# Designing a minibinder against gluconokinase

The surface covered by this binder belongs to a bacterial gluconokinase, an enzyme that phosphorylates gluconate. It is built from short helices and loops, with methionine, leucine, proline and aromatic side chains set among charged ones. The binder was a 66-residue chain of three helices, with the first and third supplying most of its interface.

Target sequence: MSIHNTAVVIIIMGVSGSGKSTIGKLLSEELSIEFYDGDDFHPKENIEKMKAGHPLNDHDRAGWLAAIHDFGHHQIQNQQSCIIACSALKKSYRDLLRKDMHDQLKIVYLEGDFQTIQTRLAQRKSHFMPTALLQSQFETLEPPQNAIRVDLRLSPEEIVKNIVKQLS

Starting binder: MTDQEKYDEMMGFVQYQLRRIELKKNSSDEDDQREVKEILDFMDEEDFFDLRFEISLVKAKLEARQ

Co-folded model of the target and the binder:
């Protein structure tokens, strides 16, 4: 399917430290498609819970994913493509995002093994996340079967070229 | 790591950042105000959103074993 002929929603998915925003912004420049950080779609209630230090549960996630879905669906109806960064680690999350969009929703999976991602996170230096985060995310992750998969060991430029090729 | 160890580490990390803010949020010192803003900006990063979601997933696993 050509993205020039039909509006698409491109979800950049992956675990923490996979570079979703970096790749999403580079892809946005390459394709002239607007990039959105999925975290900007959190309902006010989620923001308040996060400020209070409370975890976000399945109900909070569903509201967040619905907000992303509603935005993407609206974009498709207005014939506007968009790129949205969202971890989307489980199939059920991706199914909610895809509702009524079928092939117009594209999943780009930034693939790397635990050691590759952990090394990248350790190199960032300014803020160390607990190791438990990545371990939990890999346990949660259900790798997509029907997605544009790209290897994180490639350079960002090579990753973007790979994505564009698979989209055409 | 066990699910309990993951929960404790992740939740403790969140609580540690909140404690740093609480100690200085009402200070009139410019350096303290700057530190609080830096912590808040860090807590708005993608990894922190992910952390809050993963805490709940691990907590659910712990509760299912009871």
């Amino acid at each position: 399917m050509s993205i020039h002929n039909t509006a698409v929603v491109i979800i950049i998915m992956g675990v923490s430290g996979s570079g979703k925003s970096t790749i999403g912004k580079l892809l946005s420049e390459e394709l002239s498609i607007e990039f959105y950080d999925g975290d900007d779609f959190h309902p006010k209630e989620n923001i308040e819970k996060m400020k209070a230090g409370h975890p976000l549960n399945d109900h909070d996630r569903a509201g967040w994913l619905a907000a992303i879905h509603d935005f993407g669906h609206h974009q498709i109806q207005n014939q506007q493509s968009c790129i949205i960064a969202c971890s989307a680690l489980k199939k059920s999350y991706r199914d909610l995002l895809r509702k009524d969009m079928h092939d117009q929703l594209k999943i780009v999976y930034l693939e790397g093994d635990f050691q590759t991602i952990q090394t990248r996170l350790a190199q960032r230096k300014s803020h160390f996340m607990p190791t438990a985060l990545l371990q939990s995310q890999f346990e949660t992750l259900e790798p997509p079967q029907n997605a544009i998969r790209v290897d994180l060991r490639l350079s960002p430029e090579e990753i973007v070229k790979n994505i564009v090729k698979q989209l055409s | 790591m066990t699910d309990q160890e993951k929960y404790d580490e992740m939740m403790g990390f969140v609580q540690y950042q909140l404690r740093r803010i609480e100690l200085k949020k009402n200070s009139s010192d410019e350096d303290d105000q700057r530190e609080v803003k830096e912590i808040l900006d860090f807590m708005d990063e993608e990894d922190f959103f992910d952390l809050r979601f993963e805490i709940s997933l691990v907590k659910a696993k712990l509760e299912a074993r009871q």

Nothing was assayed, so all structures and effects on binding are computed predictions. A script chose the mutations, which always refer to the binder, and each candidate was built on and compared with the baseline, the best design up to that point.

## F48Y+F53K

Both mutations lay in helix 3, where F48 rested on target M129 and F53 nestled among target H42, L56, R61 and W64. When we introduced F48Y+F53K, what we saw was much looser predicted binding.

Y48 only grazed M129, and K53 traded the ring's packing for a salt bridge to target D39. An exposed ion pair probably repaid little of that lost burial, though either mutation could have contributed.

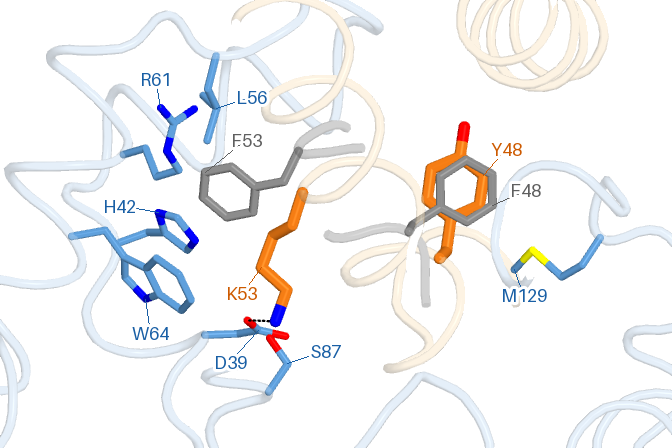
F53K and F48Y near target D39, H42, W64 and M129, with old side chains gray, new ones orange and target residues blue. Dashes in these pictures mark polar contacts in a single prediction; the text counts only contacts that most of the models share.

## Q15M+L51K

Q15 hardly reached target G53, while L51, in helix 3, lay against target L133. The Q15M+L51K variant, modelled with the target, was seemingly a far weaker binder.

No reliable pose emerged, so new contacts could not be read. Placing a charge against a leucine was the likelier problem, since charged groups resist giving up their water.

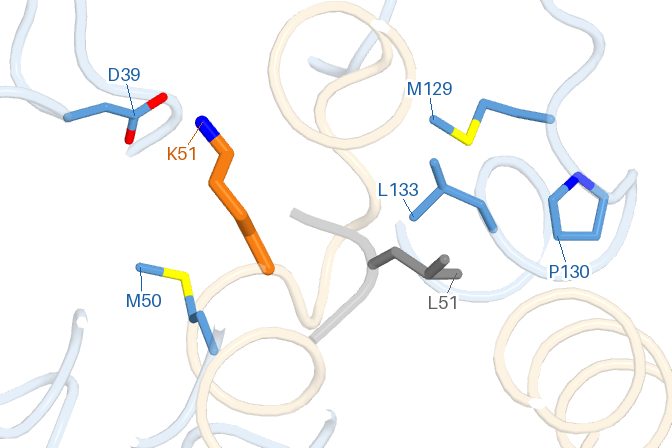
L51K laid onto the baseline pose, near target M129, P130 and L133.

## K6E+D50G

K6, in helix 1, touched target A132 and formed a salt bridge with target E139; D50, in helix 3, hydrogen-bonded to target Q137. Per the model, K6E+D50G probably impaired recognition severely.

The binder's placement became uncertain. Glutamate may have repelled E139, while glycine removed a hydrogen-bonding side chain and could have loosened the helix.

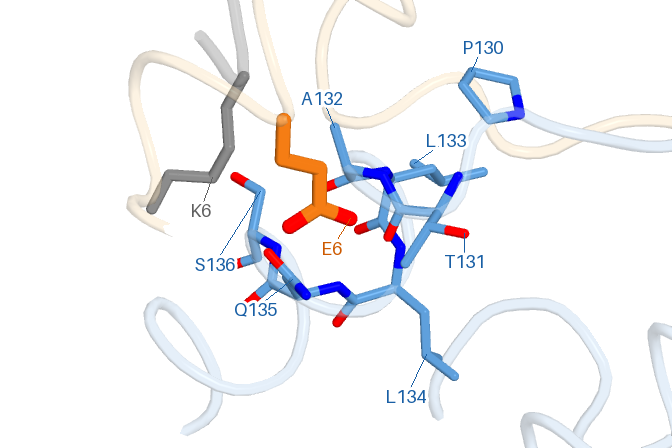
K6E placed on the baseline pose, beside target A132, Q135 and S136.

## F49V+L51E

In helix 3, F49 sat against target D39, H42, I47 and M50, and L51 against target L133. Introducing F49V+L51E gave far looser predicted binding.

Again, the model settled on no dependable arrangement. Valine was probably too short to fill the ring's space, and glutamate put a charge on a nonpolar contact.

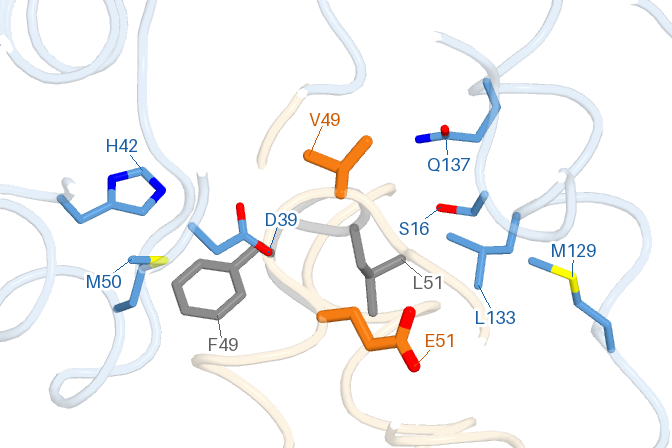
F49V and L51E with target D39, H42, M50 and L133.

## E9D+F13Y

In helix 1, E9 touched target P130 and A132 and hydrogen-bonded to the latter's backbone; F13 covered target M129 and P130. Modelled in the complex, E9D+F13Y appeared to be a weaker binder.

D9 left P130 but bonded to the backbone of target T131 and A132. Y13 kept its packing and added contact with target F128, including a hydrogen bond to its backbone. These contacts did not explain the decline: extra hydrogen bonds need not improve a design.

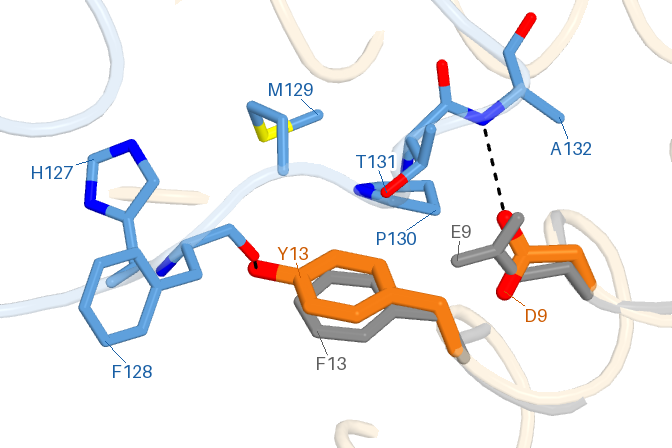
F13Y and E9D beside target F128, M129, P130, T131 and A132.

## E9Q+E45D

E9 lay on target P130 and A132, while E45, in the loop before helix 3, only brushed target H127. According to the model, E9Q+E45D probably enhanced recognition.

Q9 kept the packing and hydrogen-bonded to the backbone of both target T131 and A132; D45 made no lasting contact. A neutral amide can donate as well as accept hydrogen bonds, which may suit exposed backbone, but neither mutation was tested alone. This candidate became the baseline.

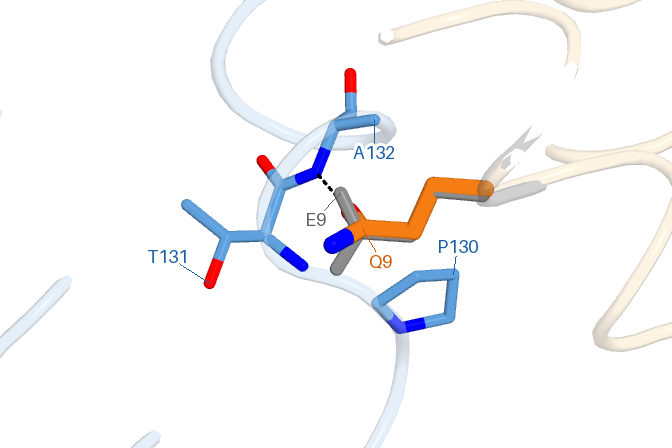
E9Q next to target P130, T131 and A132.

## D44E+E54N

D44, in helix 2, skimmed target M50. E54, in helix 3, lay along target L133, S136 and Q137 and hydrogen-bonded to S136 and target T140. With D44E+E54N introduced, we saw looser predicted binding.

E44 found no steady partner. N54 still met L133 and S136 but lost Q137 and T140, suggesting that asparagine was too short to span this site.

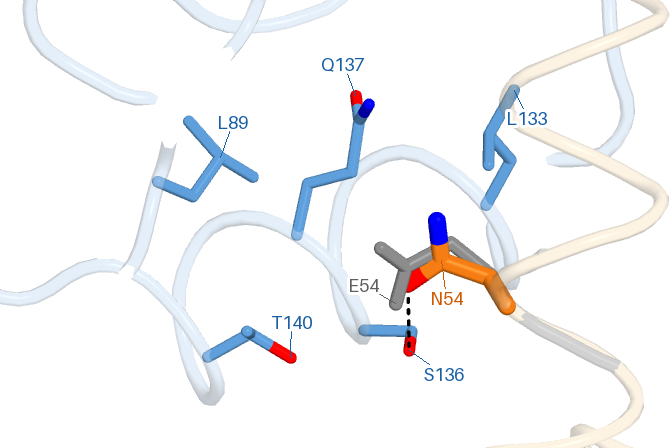
E54N with target L133, S136, Q137 and T140.

## F42S+F53D

F42, in helix 2, leaned on target H127 and M129, and F53 occupied the pocket beside target W64. The modelled F42S+F53D variant was seemingly a weaker binder.

S42 retained only H127. D53 formed a salt bridge with target R61 but gave up the ring's packing. As with lysine, a charge pair seemed a poor substitute for a broad nonpolar face.

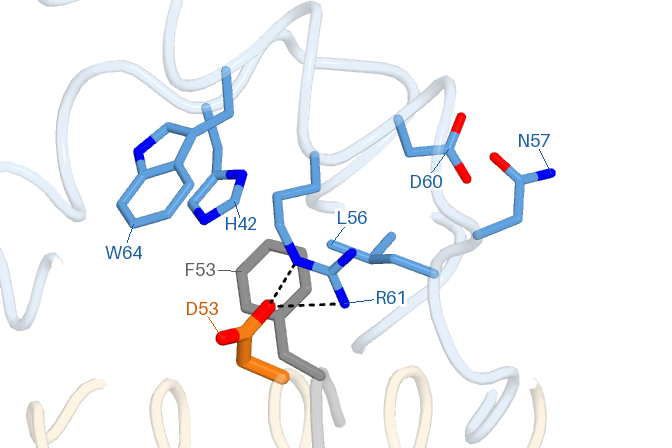
F53D among target H42, L56, R61 and W64.

## F42M+E46D

F42 touched target H127 and M129. E46, at the start of helix 3, paired with target K20 but also lay near the like-charged target D39. Per the model, F42M+E46D probably left recognition intact, and the baseline was retained.

M42 lost M129, while D46 lost the salt bridge and sat near target D37 and D39. Neither lost contact seemed essential, which also pointed to position 53 as the likelier cause of the previous decline.

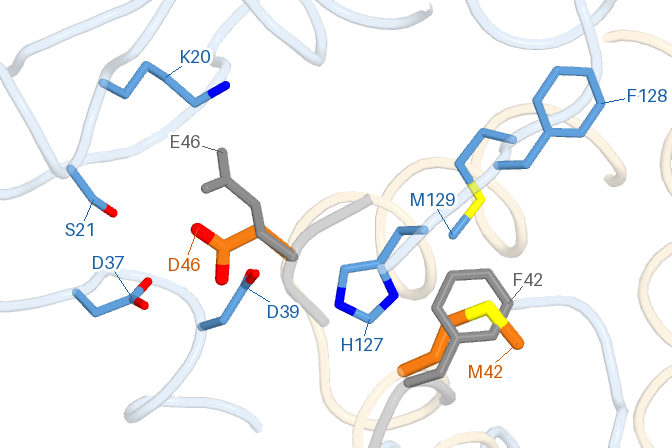
E46D and F42M near target K20, D37, D39, H127 and M129.

## E46I+F48L

These mutations replaced E46, the partner of target K20, and F48, which rested on target M129. On introducing E46I+F48L, we saw predicted binding loosen sharply.

No trustworthy pose remained. Because aspartate had been tolerated at 46 without the salt bridge, likelier causes were a nonpolar group in charged surroundings or the loss of the ring at 48.

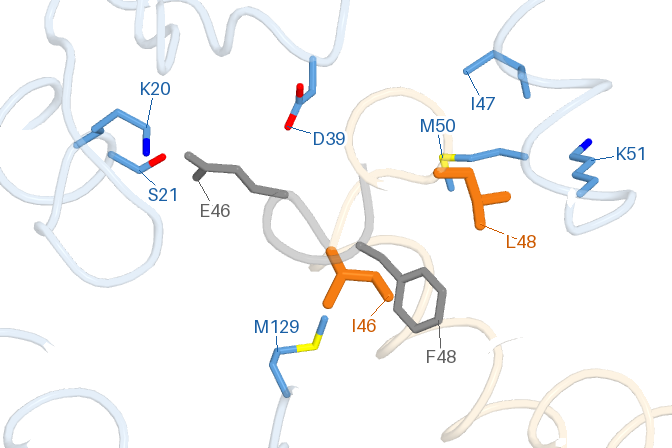
E46I and F48L overlaid on the baseline pose, near target K20, D39, M50 and M129.

## M1V+F53S

The N-terminal M1 touched target A132 and Q135, while F53 packed against target H42, L56, R61 and W64. In the modelled complex, M1V+F53S looked like a weaker binder.

V1 scarcely reached Q135, and S53 scarcely reached R61. Serine introduced no charge, so lost packing may have been the common problem at position 53, although shortening residue 1 could also have mattered.

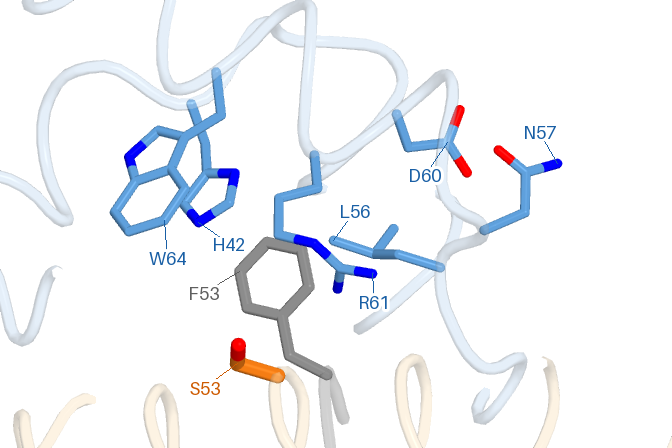
F53S with target H42, L56, R61 and W64.

## K6M+R52M

K6 touched target A132 and paired with target E139. R52, in helix 3, lay on target M50, P55 and L56 and hydrogen-bonded to the backbone of M50 and target H54. The model indicated that K6M+R52M probably enhanced recognition.

M6 gave up the salt bridge and spread over target A132, Q135 and S136. M52 packed against target M50, G53, H54, P55 and L56, preserving the main-chain hydrogen bond to L56. Elsewhere, binder M43 and D44 engaged target K51.

Methionine offers reach and flexibility without a charge to bury, which plausibly suited both sites, though their contributions could not be separated. This candidate became the baseline.

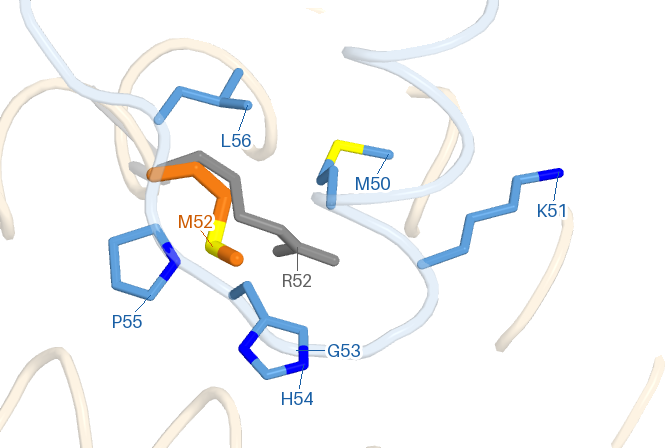
R52M against target M50, G53, H54, P55 and L56.

## N26D+K59Q

Neither N26, in a loop, nor K59, in helix 3, held any steady contact with the target. When we introduced N26D+K59Q, predicted binding stayed level.

The new residues also remained clear of the interface, probably explaining why the added negative charge mattered so little. The baseline did not change.

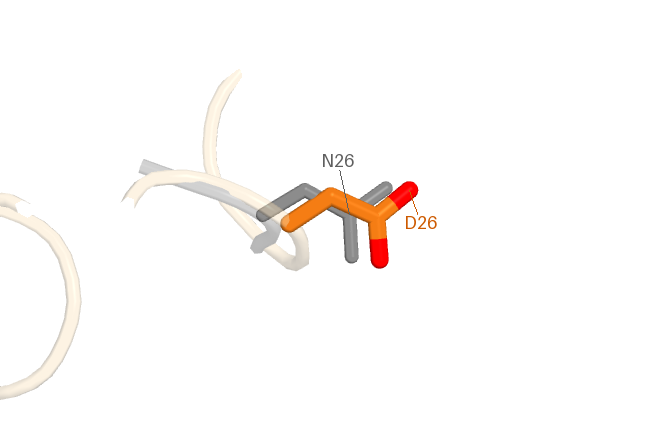
N26D, with no target residue close enough to be drawn.

## D47E+F49E

D47, in helix 3, hydrogen-bonded to target S16, paired with target R124 and touched target M129. F49 lay against target D39, H42, I47 and M50. Modelled with the target, D47E+F49E was seemingly a much weaker binder.

E47 kept only the R124 interaction. E49 lost H42 and I47 and brought its negative charge close to D39. Repulsion combined with poorer packing probably accounted for much of the loss.

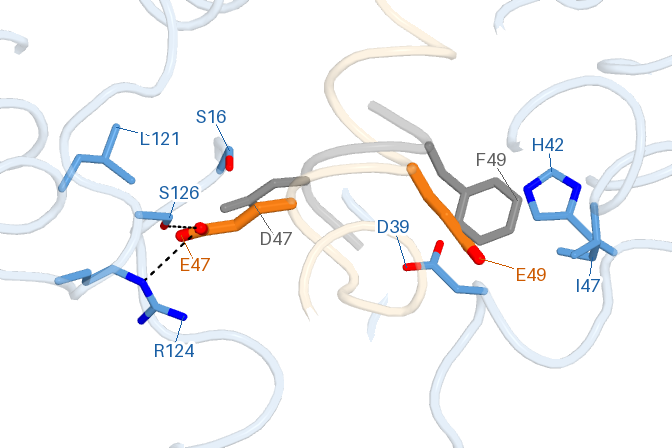
D47E and F49E near target S16, D39, H42, I47 and R124.

## L51K+F53Y

In this baseline, L51 touched target P130 and L133, and F53 met target H42, L56, D60, R61 and W64. Per the model, L51K+F53Y probably damaged recognition badly.

The pose was unresolved, as it had been whenever position 51 carried a charge. That pattern suggested a need for a nonpolar residue, although tyrosine may have added to the damage.

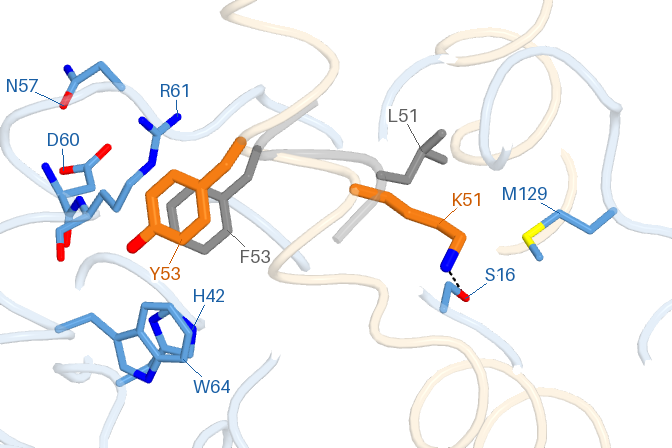
F53Y and L51K with target H42, R61, W64 and M129.

## Q9L+D47A

Q9 touched target P130 and A132 and bonded to the neighbouring backbone, while D47 engaged target S16, R124 and M129. Introducing Q9L+D47A left predicted binding about steady, and the baseline stood.

L9 kept only A132, and A47 grazed S16 and target L133. The polar bonds were apparently dispensable, or were offset by new packing from binder M6 and M10. This also shifted suspicion toward F49E in the D47E+F49E pair.

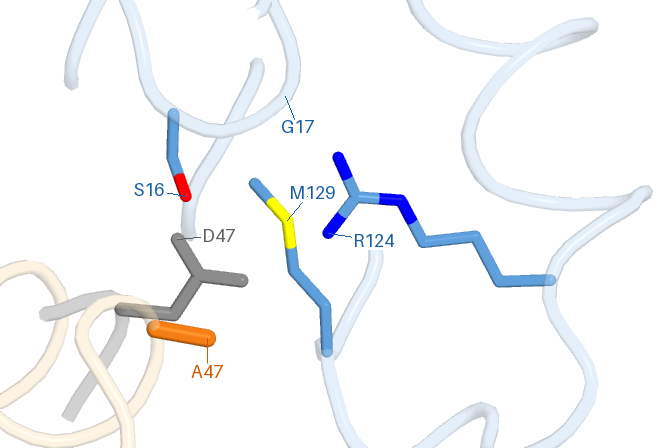
D47A near target S16, R124 and M129.

## M10R+F53Y

M10, in helix 1, rested on target A132, and F53 sat in the pocket bounded by target H42, L56 and W64. The M10R+F53Y variant, in its modelled complex, seemed a far weaker binder.

R10 shifted to target L133 and S136, hydrogen-bonding to the latter. Y53 retained only target R61 and W64. The pocket may have lacked room for a hydroxyl, but arginine beside a leucine could also have been costly.

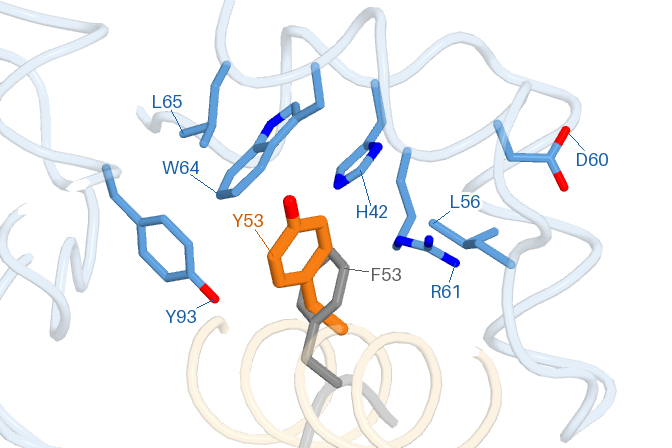
F53Y among target H42, L56, D60, R61 and W64.

## Q9E+E54Q

Q9 bonded to the backbone of target T131 and A132; E54 lay along target L133, S136 and Q137, bonding to S136 and target T140. By the model's account, Q9E+E54Q probably left recognition intact, and it was not carried forward.

E9 kept its packing and the T131 bond. Q54 preserved glutamate's contacts and added a bond to the S136 backbone. Set beside asparagine, this suggested that length mattered more than charge at 54. It also cautioned against crediting Q9 alone for the earlier gain.

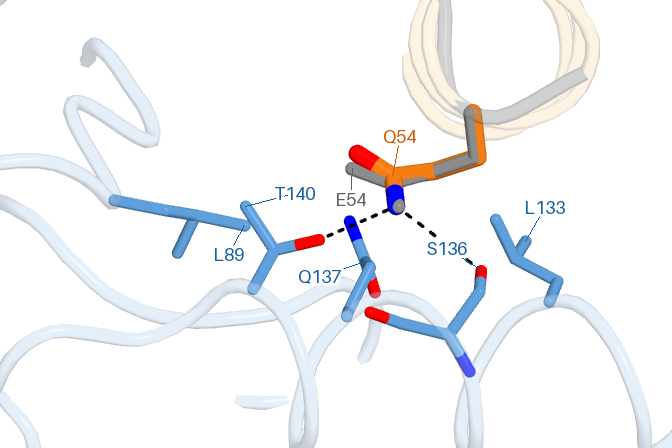
E54Q beside target L133, S136, Q137 and T140.

## The final design and what the target wants

The best design carried K6M+E9Q+E45D+R52M. It had a confidently modelled interface and was predicted to bind far better than the starting design.

Final binder: MTDQEMYDQMMGFVQYQLRRIELKKNSSDEDDQREVKEILDFMDDEDFFDLMFEISLVKAKLEARQ

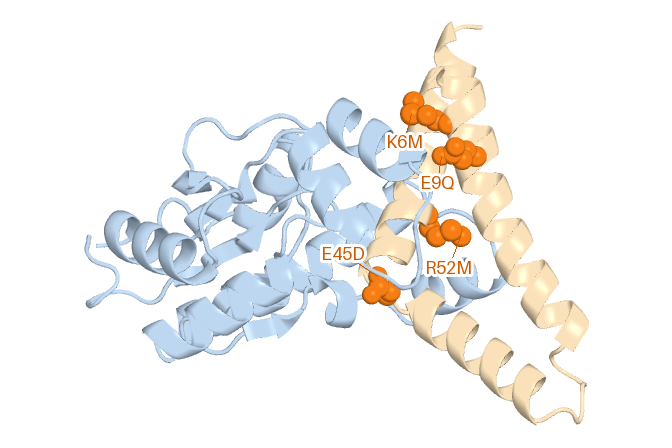
The whole final complex, with the target pale blue, the binder pale orange and side chains that differ from the start as orange spheres.

Because mutations came in pairs, preferences at individual positions remained inferences. The predictions favored a nonpolar core on binder helix 3: F48 on target M50 and M129, F49 by target H42 and I47, L51 on target P130 and L133, and F53 against target L56 and W64. They also favored methionines at 6 and 52, tested together, and a polar side chain as long as glutamate or glutamine at 54 to reach target T140. Positions 9, 42 and 47 tolerated some substitutions, as did 26 and 59 outside the interface.

The predictions argued against charge at 51, a small or acidic residue at 49, a nonpolar residue at 46, and any of the replacements tried for F53, even tyrosine. Overall, they favored keeping the target's nonpolar patches closely covered over trading that packing for salt bridges.